Minibinder variants against a bacterial 2Fe-2S ferredoxin-type protein

The target was a bacterial 2Fe-2S ferredoxin-type domain-containing protein.

Target sequence: MSKTYTVEFHHQGQVHTLEVPEDQPILQAADAAGLDLPNSCNAGVCTTCAAKLQAGEVDQSEGMGLSPELQAEGYALLCVSYPRSNLKLDTGKEDEVYSRQFGQSS

Starting minibinder sequence: SMRRRLRDFVQFILQNRRALAAGEGKEYRKTMHQIMFAVERMSPSIRRMMRELVREELRRVAGEGSEEGREKRFALELMLRILQ

This is the structural model for those sequences.
Amino acid sequence: MSKTYTVEFHHQGQVHTLEVPEDQPILQAADAAGLDLPNSCNAGVCTTCAAKLQAGEVDQSEGMGLSPELQAEGYALLCVSYPRSNLKLDTGKEDEVYSRQFGQSS
Amino acid sequence: SMRRRLRDFVQFILQNRRALAAGEGKEYRKTMHQIMFAVERMSPSIRRMMRELVREELRRVAGEGSEEGREKRFALELMLRILQ
Repeated sequence: MSKTYTVEFHHQGQVHTLEVPEDQPILQAADAAGLDLPNSCNAGVCTTCAAKLQAGEVDQSEGMGLSPELQAEGYALLCVSYPRSNLKLDTGKEDEVYSRQFGQSS
Repeated sequence: SMRRRLRDFVQFILQNRRALAAGEGKEYRKTMHQIMFAVERMSPSIRRMMRELVREELRRVAGEGSEEGREKRFALELMLRILQ
């Protein structure tokens, strides 16, 4: 059995709290609980599932779609993020992440 | 696992096959930005595994004569060129 962490989702003006195993992707746990979080690729490539951590740490080492700089600022791709502490996060950060990662480069 | 993530990546490519086959437009540009960004960050071993998975999918969709099948093959062949 894996350790679980409390994950607090701030989604569309609502707060949802789930217990998420350390070996389960956060997006998958949210889907299983009936939250309709933004998603598309589920592979850590697209920015659709982007969120920003208010508190805590994740492991998103399997993902390749988010720059190290944005990860250091607390952004995470939930489809490939595993909790490593209790978390507080804001969902729906795709436009912000996409603009920062690709708009500045163009 | 990384292999599972790369299989999901192949599915992402297939989901966007029509945009990739069109080769133009907002959806094409967004999809290509995301693909190229991810590929640039692949290690050589991950890139080899991704090529293997793309080739596997090409074999799986071989013989589909529909427009959908042609779009899938186009998108997967484009990925092989990107992954070289």

No experiment stands behind the structures or binding outcomes described here; all are predictions.

H33→V, when placed in the starting sequence, shifted predicted binding favorably. In binder helix 2, histidine had hydrogen-bonded to target Y98 and rested against target F102. Valine kept only the F102 contact, but neighboring binder Q34 gained contact with Y98 and a hydrogen bond to the backbone of target T47. The smaller side chain may have let its neighbor settle closer. This variant became the parent sequence.

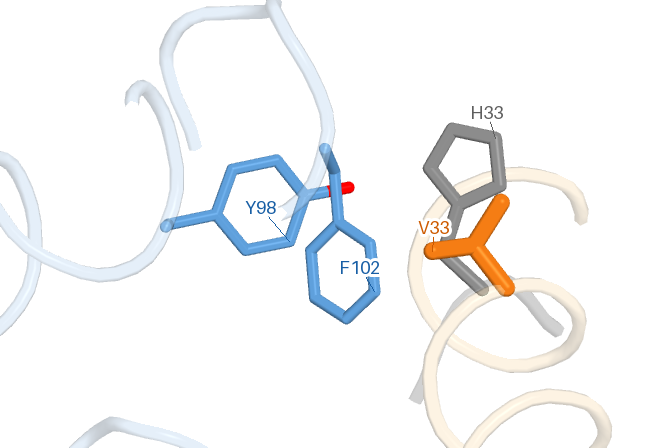
H33→V beside target Y98 and F102, with the old side chain gray, the new one orange and target residues blue. These views use one predicted model apiece and draw its polar contacts as dashes; the text follows the consensus of the predictions, so the two can differ.

R5→K gave a worse predicted binder. The helix 1 arginine had formed a salt bridge with target E62 and a hydrogen bond with target Y82. Lysine lost both, although it still met target V80 and bonded to the backbone at target N42 and now C79. Positive charge alone seemed insufficient without arginine's reach and branched hydrogen-bonding group, and R5 stayed.

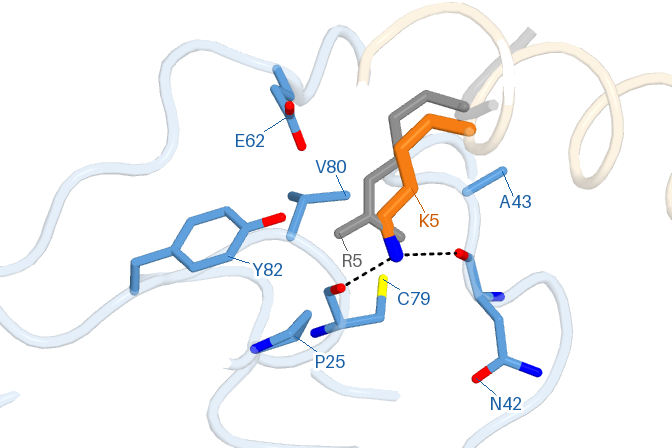
R5→K with target N42, E62, C79, V80 and Y82.

In the K26→G + F37→W + M42→T variant, predicted recognition of the target was far poorer. In the parent sequence, F37 lay against target G65, L66, S67, Q101 and F102, M42 met target M64, and K26 only grazed target S106. The variant could not be placed reliably on the target, so contacts could not identify the damaging change. None was kept.

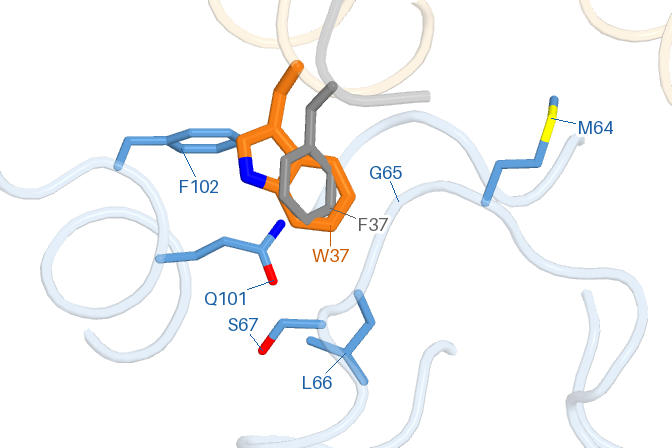
F37→W with target M64 through S67, Q101 and F102.

R51→M, when placed in the parent sequence, left predicted binding about where it was. Neither residue at this helix 3 position made lasting contact with the target, which probably explains why the charge mattered little. The change was not carried forward.

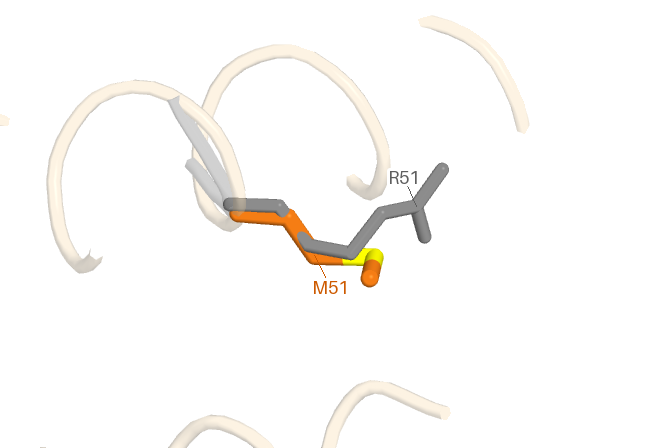
R51→M, with no target residue near enough to draw.

M2→F + F9→I + K30→R made a far worse predicted binder, with no dependable bound model. Previously, binder M2 had touched target E62, binder F9 had covered target V45, and binder K30 had paired with target E94. Each change preserved hydrophobicity or charge while altering shape, but their effects could not be separated, and all were dropped.

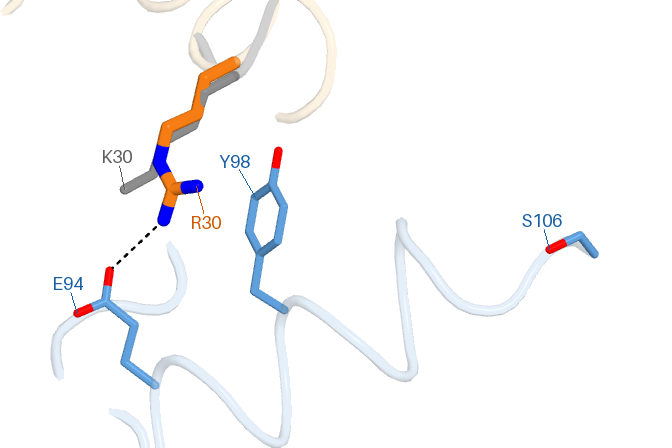
K30→R with target E94, Y98 and S106.

In the M2→I + K30→D + R41→H variant, modelled recognition was much poorer. Aspartate at binder position 30 hydrogen-bonded to target Y98 but gave up the salt bridge to target E94, whose negative charge it shared. Histidine lost arginine's hydrogen bonds to the backbone of target M64 and L66 and its contact with target P68, while isoleucine scarcely reached target E62. Any of these losses could have contributed, and the parent sequence stood.

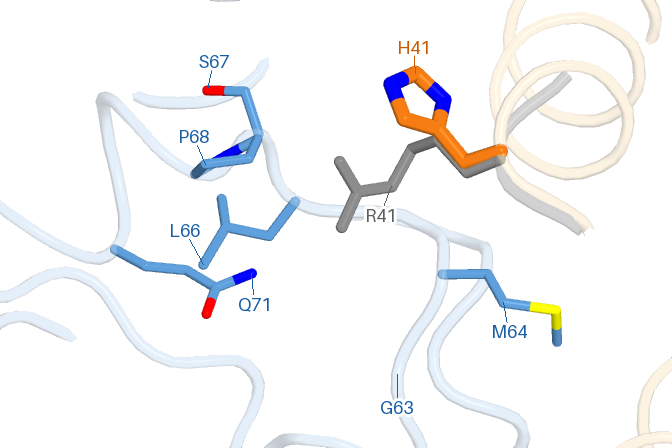
R41→H with target M64, L66, S67 and P68.

Placing F37→A in the parent sequence shifted computed binding unfavorably. The helix 2 ring had spanned the target's G65 to S67 loop and its helical residues Q101 and F102, whereas alanine reached only F102. New contacts from binder V33 to target Y98 and binder R41 to target S67 apparently could not replace that broad surface. Alanine was not adopted.

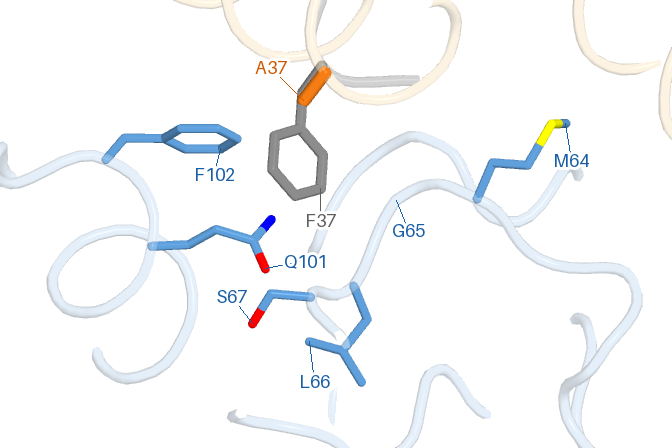
F37→A with target M64 through S67, Q101 and F102.

F12→K produced a far worse predicted binder and was discarded. The helix 1 phenylalanine had nestled against target C41, V45 and C46, and no trustworthy bound arrangement emerged with lysine. A plausible reason is the cost of burying a charge against this largely nonpolar patch while also losing the ring.

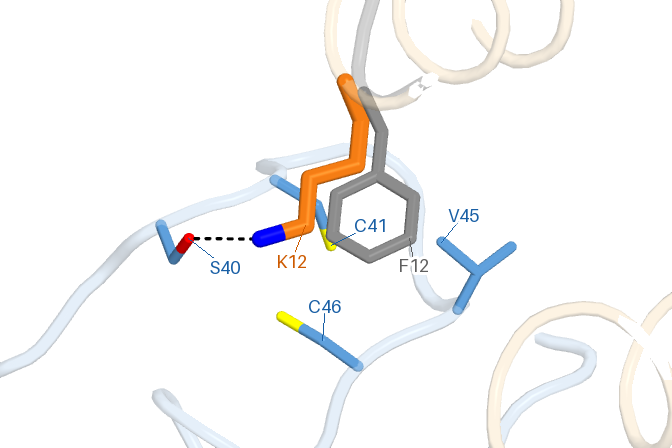
F12→K with target S40, C41, V45 and C46.

In the D8→M + F37→Y + A75→V variant, predicted recognition was better. Methionine in helix 1 touched target N42 as well as A43, which aspartate had already met. Tyrosine kept the former ring's contacts except target L66, and binder V33 gained contact with target Y98. Position 75, in helix 4, had no stable target contact either way. The added nonpolar surface at position 8 may have helped, but no change was tested alone. All three entered the parent sequence.

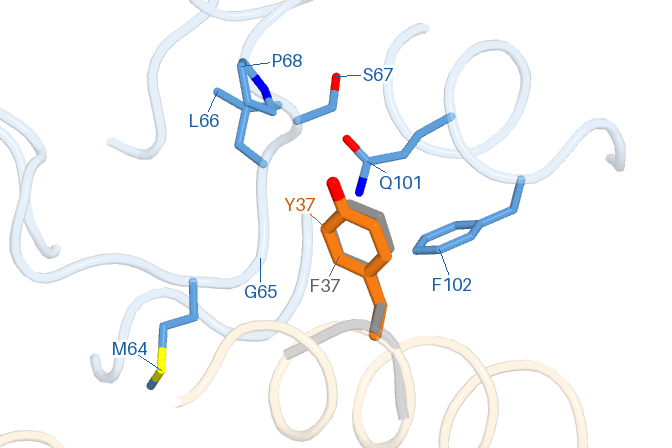
F37→Y with target M64 through P68, Q101 and F102.

A38→V, introduced into this new parent sequence, moved predicted binding unfavorably. Both residues in helix 2 sat against target V45 and M64, but with valine, binder M2 lost contact with target E62 and binder R41 stopped packing against M64. The branched side chain may have been too bulky for a close approach, so alanine remained.

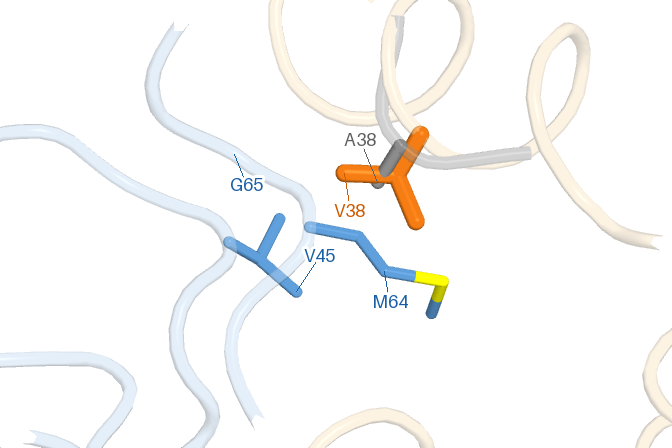
A38→V with target V45, M64 and G65.

R5→Y + Q34→N + Y37→L yielded a much worse predicted binder, whose position on the target was uncertain. The changes removed the arginine that paired with target E62, shortened the glutamine that reached the backbone of target T47, and replaced the ring between target S67 and F102. Each was a plausible liability, though none could be singled out, and the set was rejected.

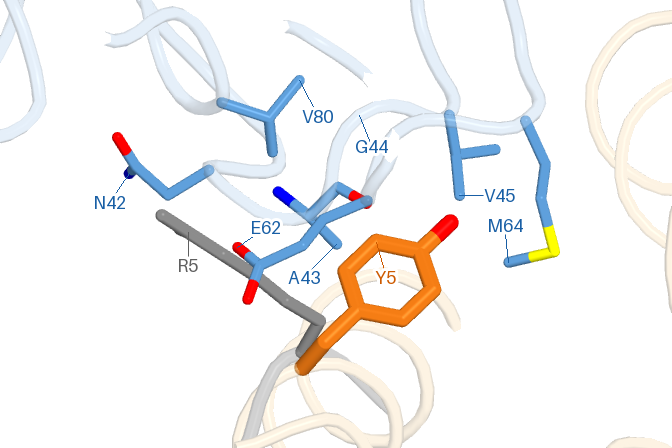
R5→Y, with the variant overlaid on the earlier design's pose, near target N42, E62 and V80.

In the F12→W variant, computed recognition of the target was better. Tryptophan preserved the contacts with target C41, V45 and C46 and added a hydrogen bond to target S40. Its indole offers both a broad aromatic face and an NH donor, which likely suited a nonpolar patch with a polar edge. The gain came even though binder K30 lost contact with target S106 and binder R41 lost its bond to the target M64 backbone. W12 joined the parent sequence.

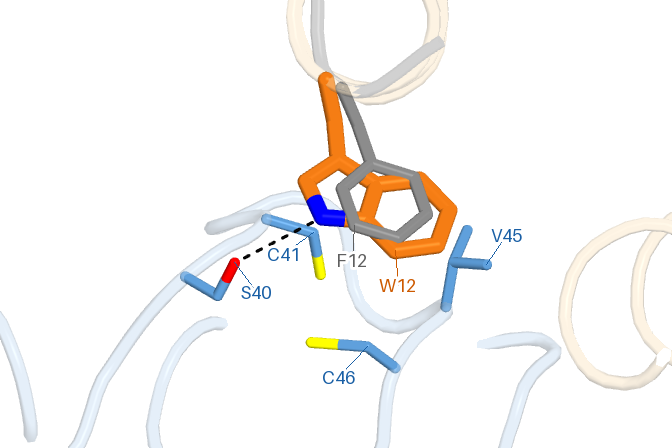
F12→W with target S40, C41, V45 and C46.

R29→K, when placed in the parent sequence, left expected binding essentially unmoved. Both positively charged residues in helix 2 only brushed target Y98, suggesting a peripheral position. Binder K30 regained contact with target S106 to no evident benefit, and R29 was retained.

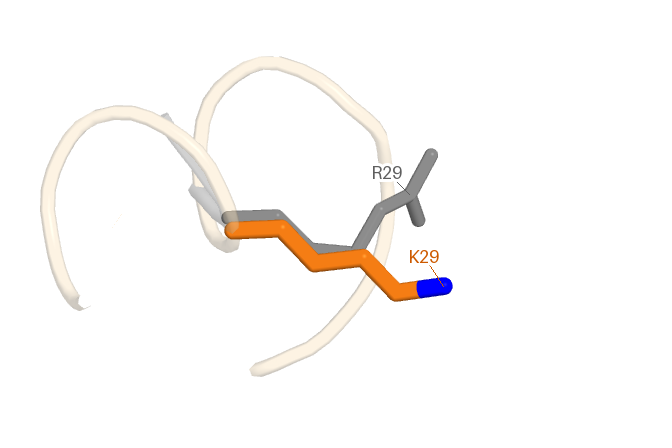
R29→K, with no target residue within drawing distance.

Y37→T gave a worse binder in the predictions. Threonine kept contact with target F102 but lost target G65, S67 and Q101. Restored contacts from binder K30 and R41 to target S106 and M64, respectively, did not compensate. Like alanine before it, the short side chain seemed unable to bridge the target's loop and helix. Tyrosine stayed.

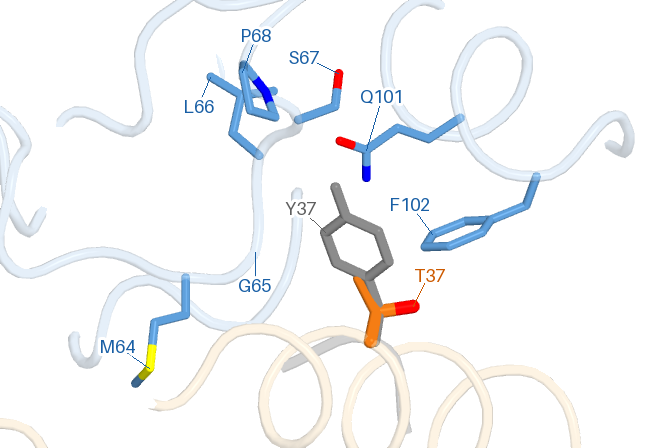
Y37→T with target M64 through P68, Q101 and F102.

In the Q15→I variant, predicted recognition was intact but no better. The helix 1 glutamine had only skimmed target S40, so there was probably little to lose when isoleucine made no persistent contact. Binder R41 recovered its hydrogen bond to the target M64 backbone. The change was not kept.

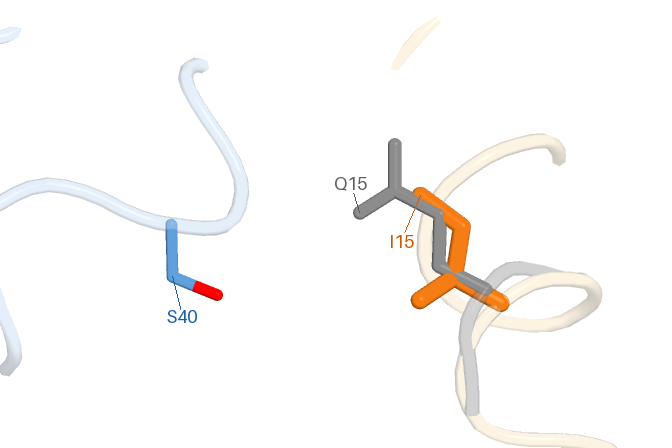
Q15→I with target S40.

Putting F9→Y into the parent sequence shifted modelled binding sharply for the worse. The helix 1 ring still met target V45, but binder S1 lost its backbone hydrogen bond to target E62, and binder R5 no longer packed against that residue. The added hydroxyl may have fitted poorly in a snug nonpolar site and displaced the start of the helix. F9 was retained.

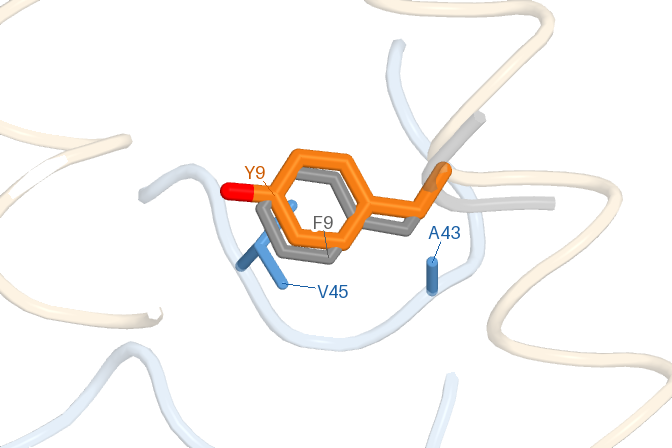
F9→Y with target A43 and V45.

F9→D made a far worse predicted binder, for which no reliable complex was obtained. A short, charged side chain replaced the ring that had covered target V45. Together with the tyrosine result, this suggested that the site tolerates polar groups poorly. The parent sequence was unchanged.

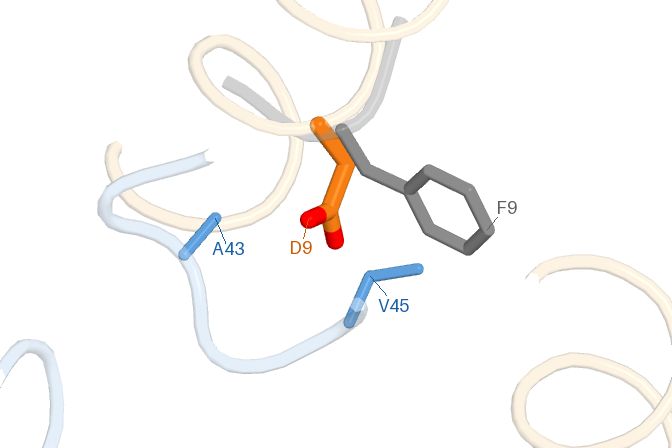
F9→D with target A43 and V45.

In the M8→L variant, computed recognition was about the same. Methionine touched target N42 in the current parent sequence, and leucine reached both N42 and A43. Binder K26 and K30 also gained contacts with target S106, and binder R41 bonded to the target M64 backbone. The contacts did not explain why these additions brought no gain. M8 stayed.

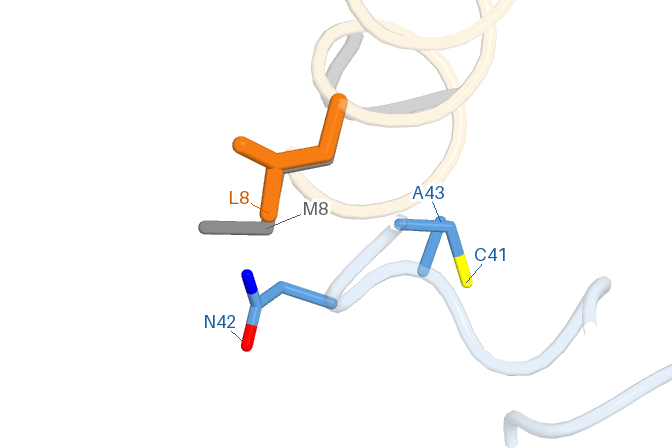
M8→L with target C41, N42 and A43.

K26→R, when placed in the parent sequence, left predicted binding roughly where it was. The helix 2 lysine had no lasting target contact, while arginine hydrogen-bonded to the backbone of target S106. That residue ends the target chain shown and may be too mobile to offer much. The change was not adopted.

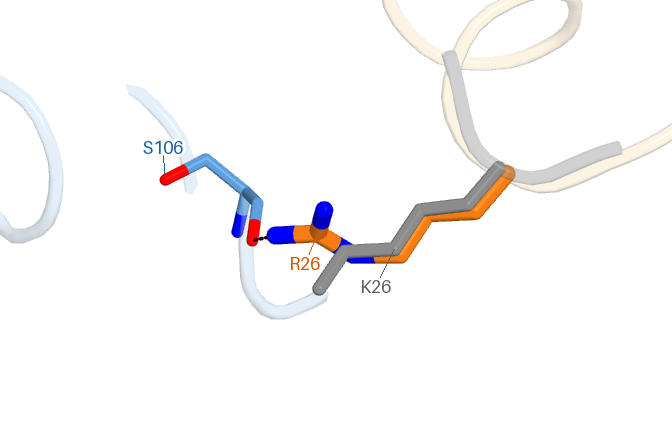
K26→R with target S106.

The best design overall carried D8→M + F12→W + H33→V + F37→Y + A75→V. It was predicted to bind far better than the starting sequence, and its interface was modelled with confidence.

Final sequence: SMRRRLRMFVQWILQNRRALAAGEGKEYRKTMVQIMYAVERMSPSIRRMMRELVREELRRVAGEGSEEGREKRFVLELMLRILQ

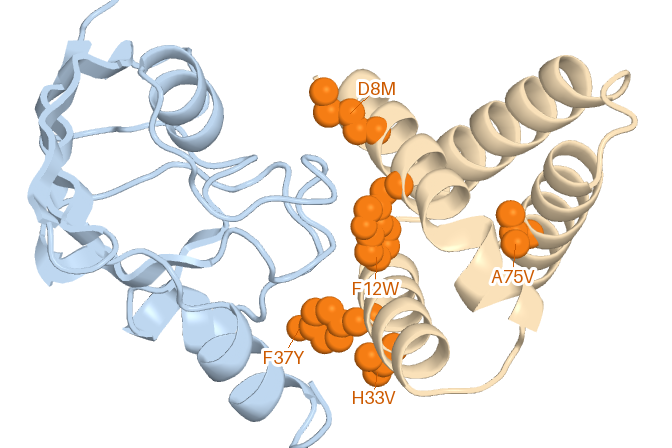
The whole final complex, with the target pale blue, the binder pale orange and side chains that differ from the start shown as orange spheres.

On binder helix 1, the predictions favored aromatic residues over the target loop from S40 to C46. Phenylalanine at position 9 covered target V45, and tryptophan at position 12 combined nonpolar contact with a hydrogen bond to target S40. Position 5 did better with arginine than lysine, apparently because it also engaged target E62 and Y82. Methionine and leucine served about equally at position 8.

On binder helix 2, they favored valine over histidine at 33, a small alanine at 38, and phenylalanine or tyrosine at 37 to span the target's G65 to S67 loop and its Q101 and F102. The best design also kept K30 paired with target E94, Q34 bonded to the target T47 backbone and M42 against target M64, although none of these was changed alone. The predictions argued against charge at binder positions 9 and 12, even a hydroxyl on the ring at 9, short side chains at 37 and extra bulk at 38. The single changes tried at peripheral positions 15, 26, 29 and 51 made little predicted difference.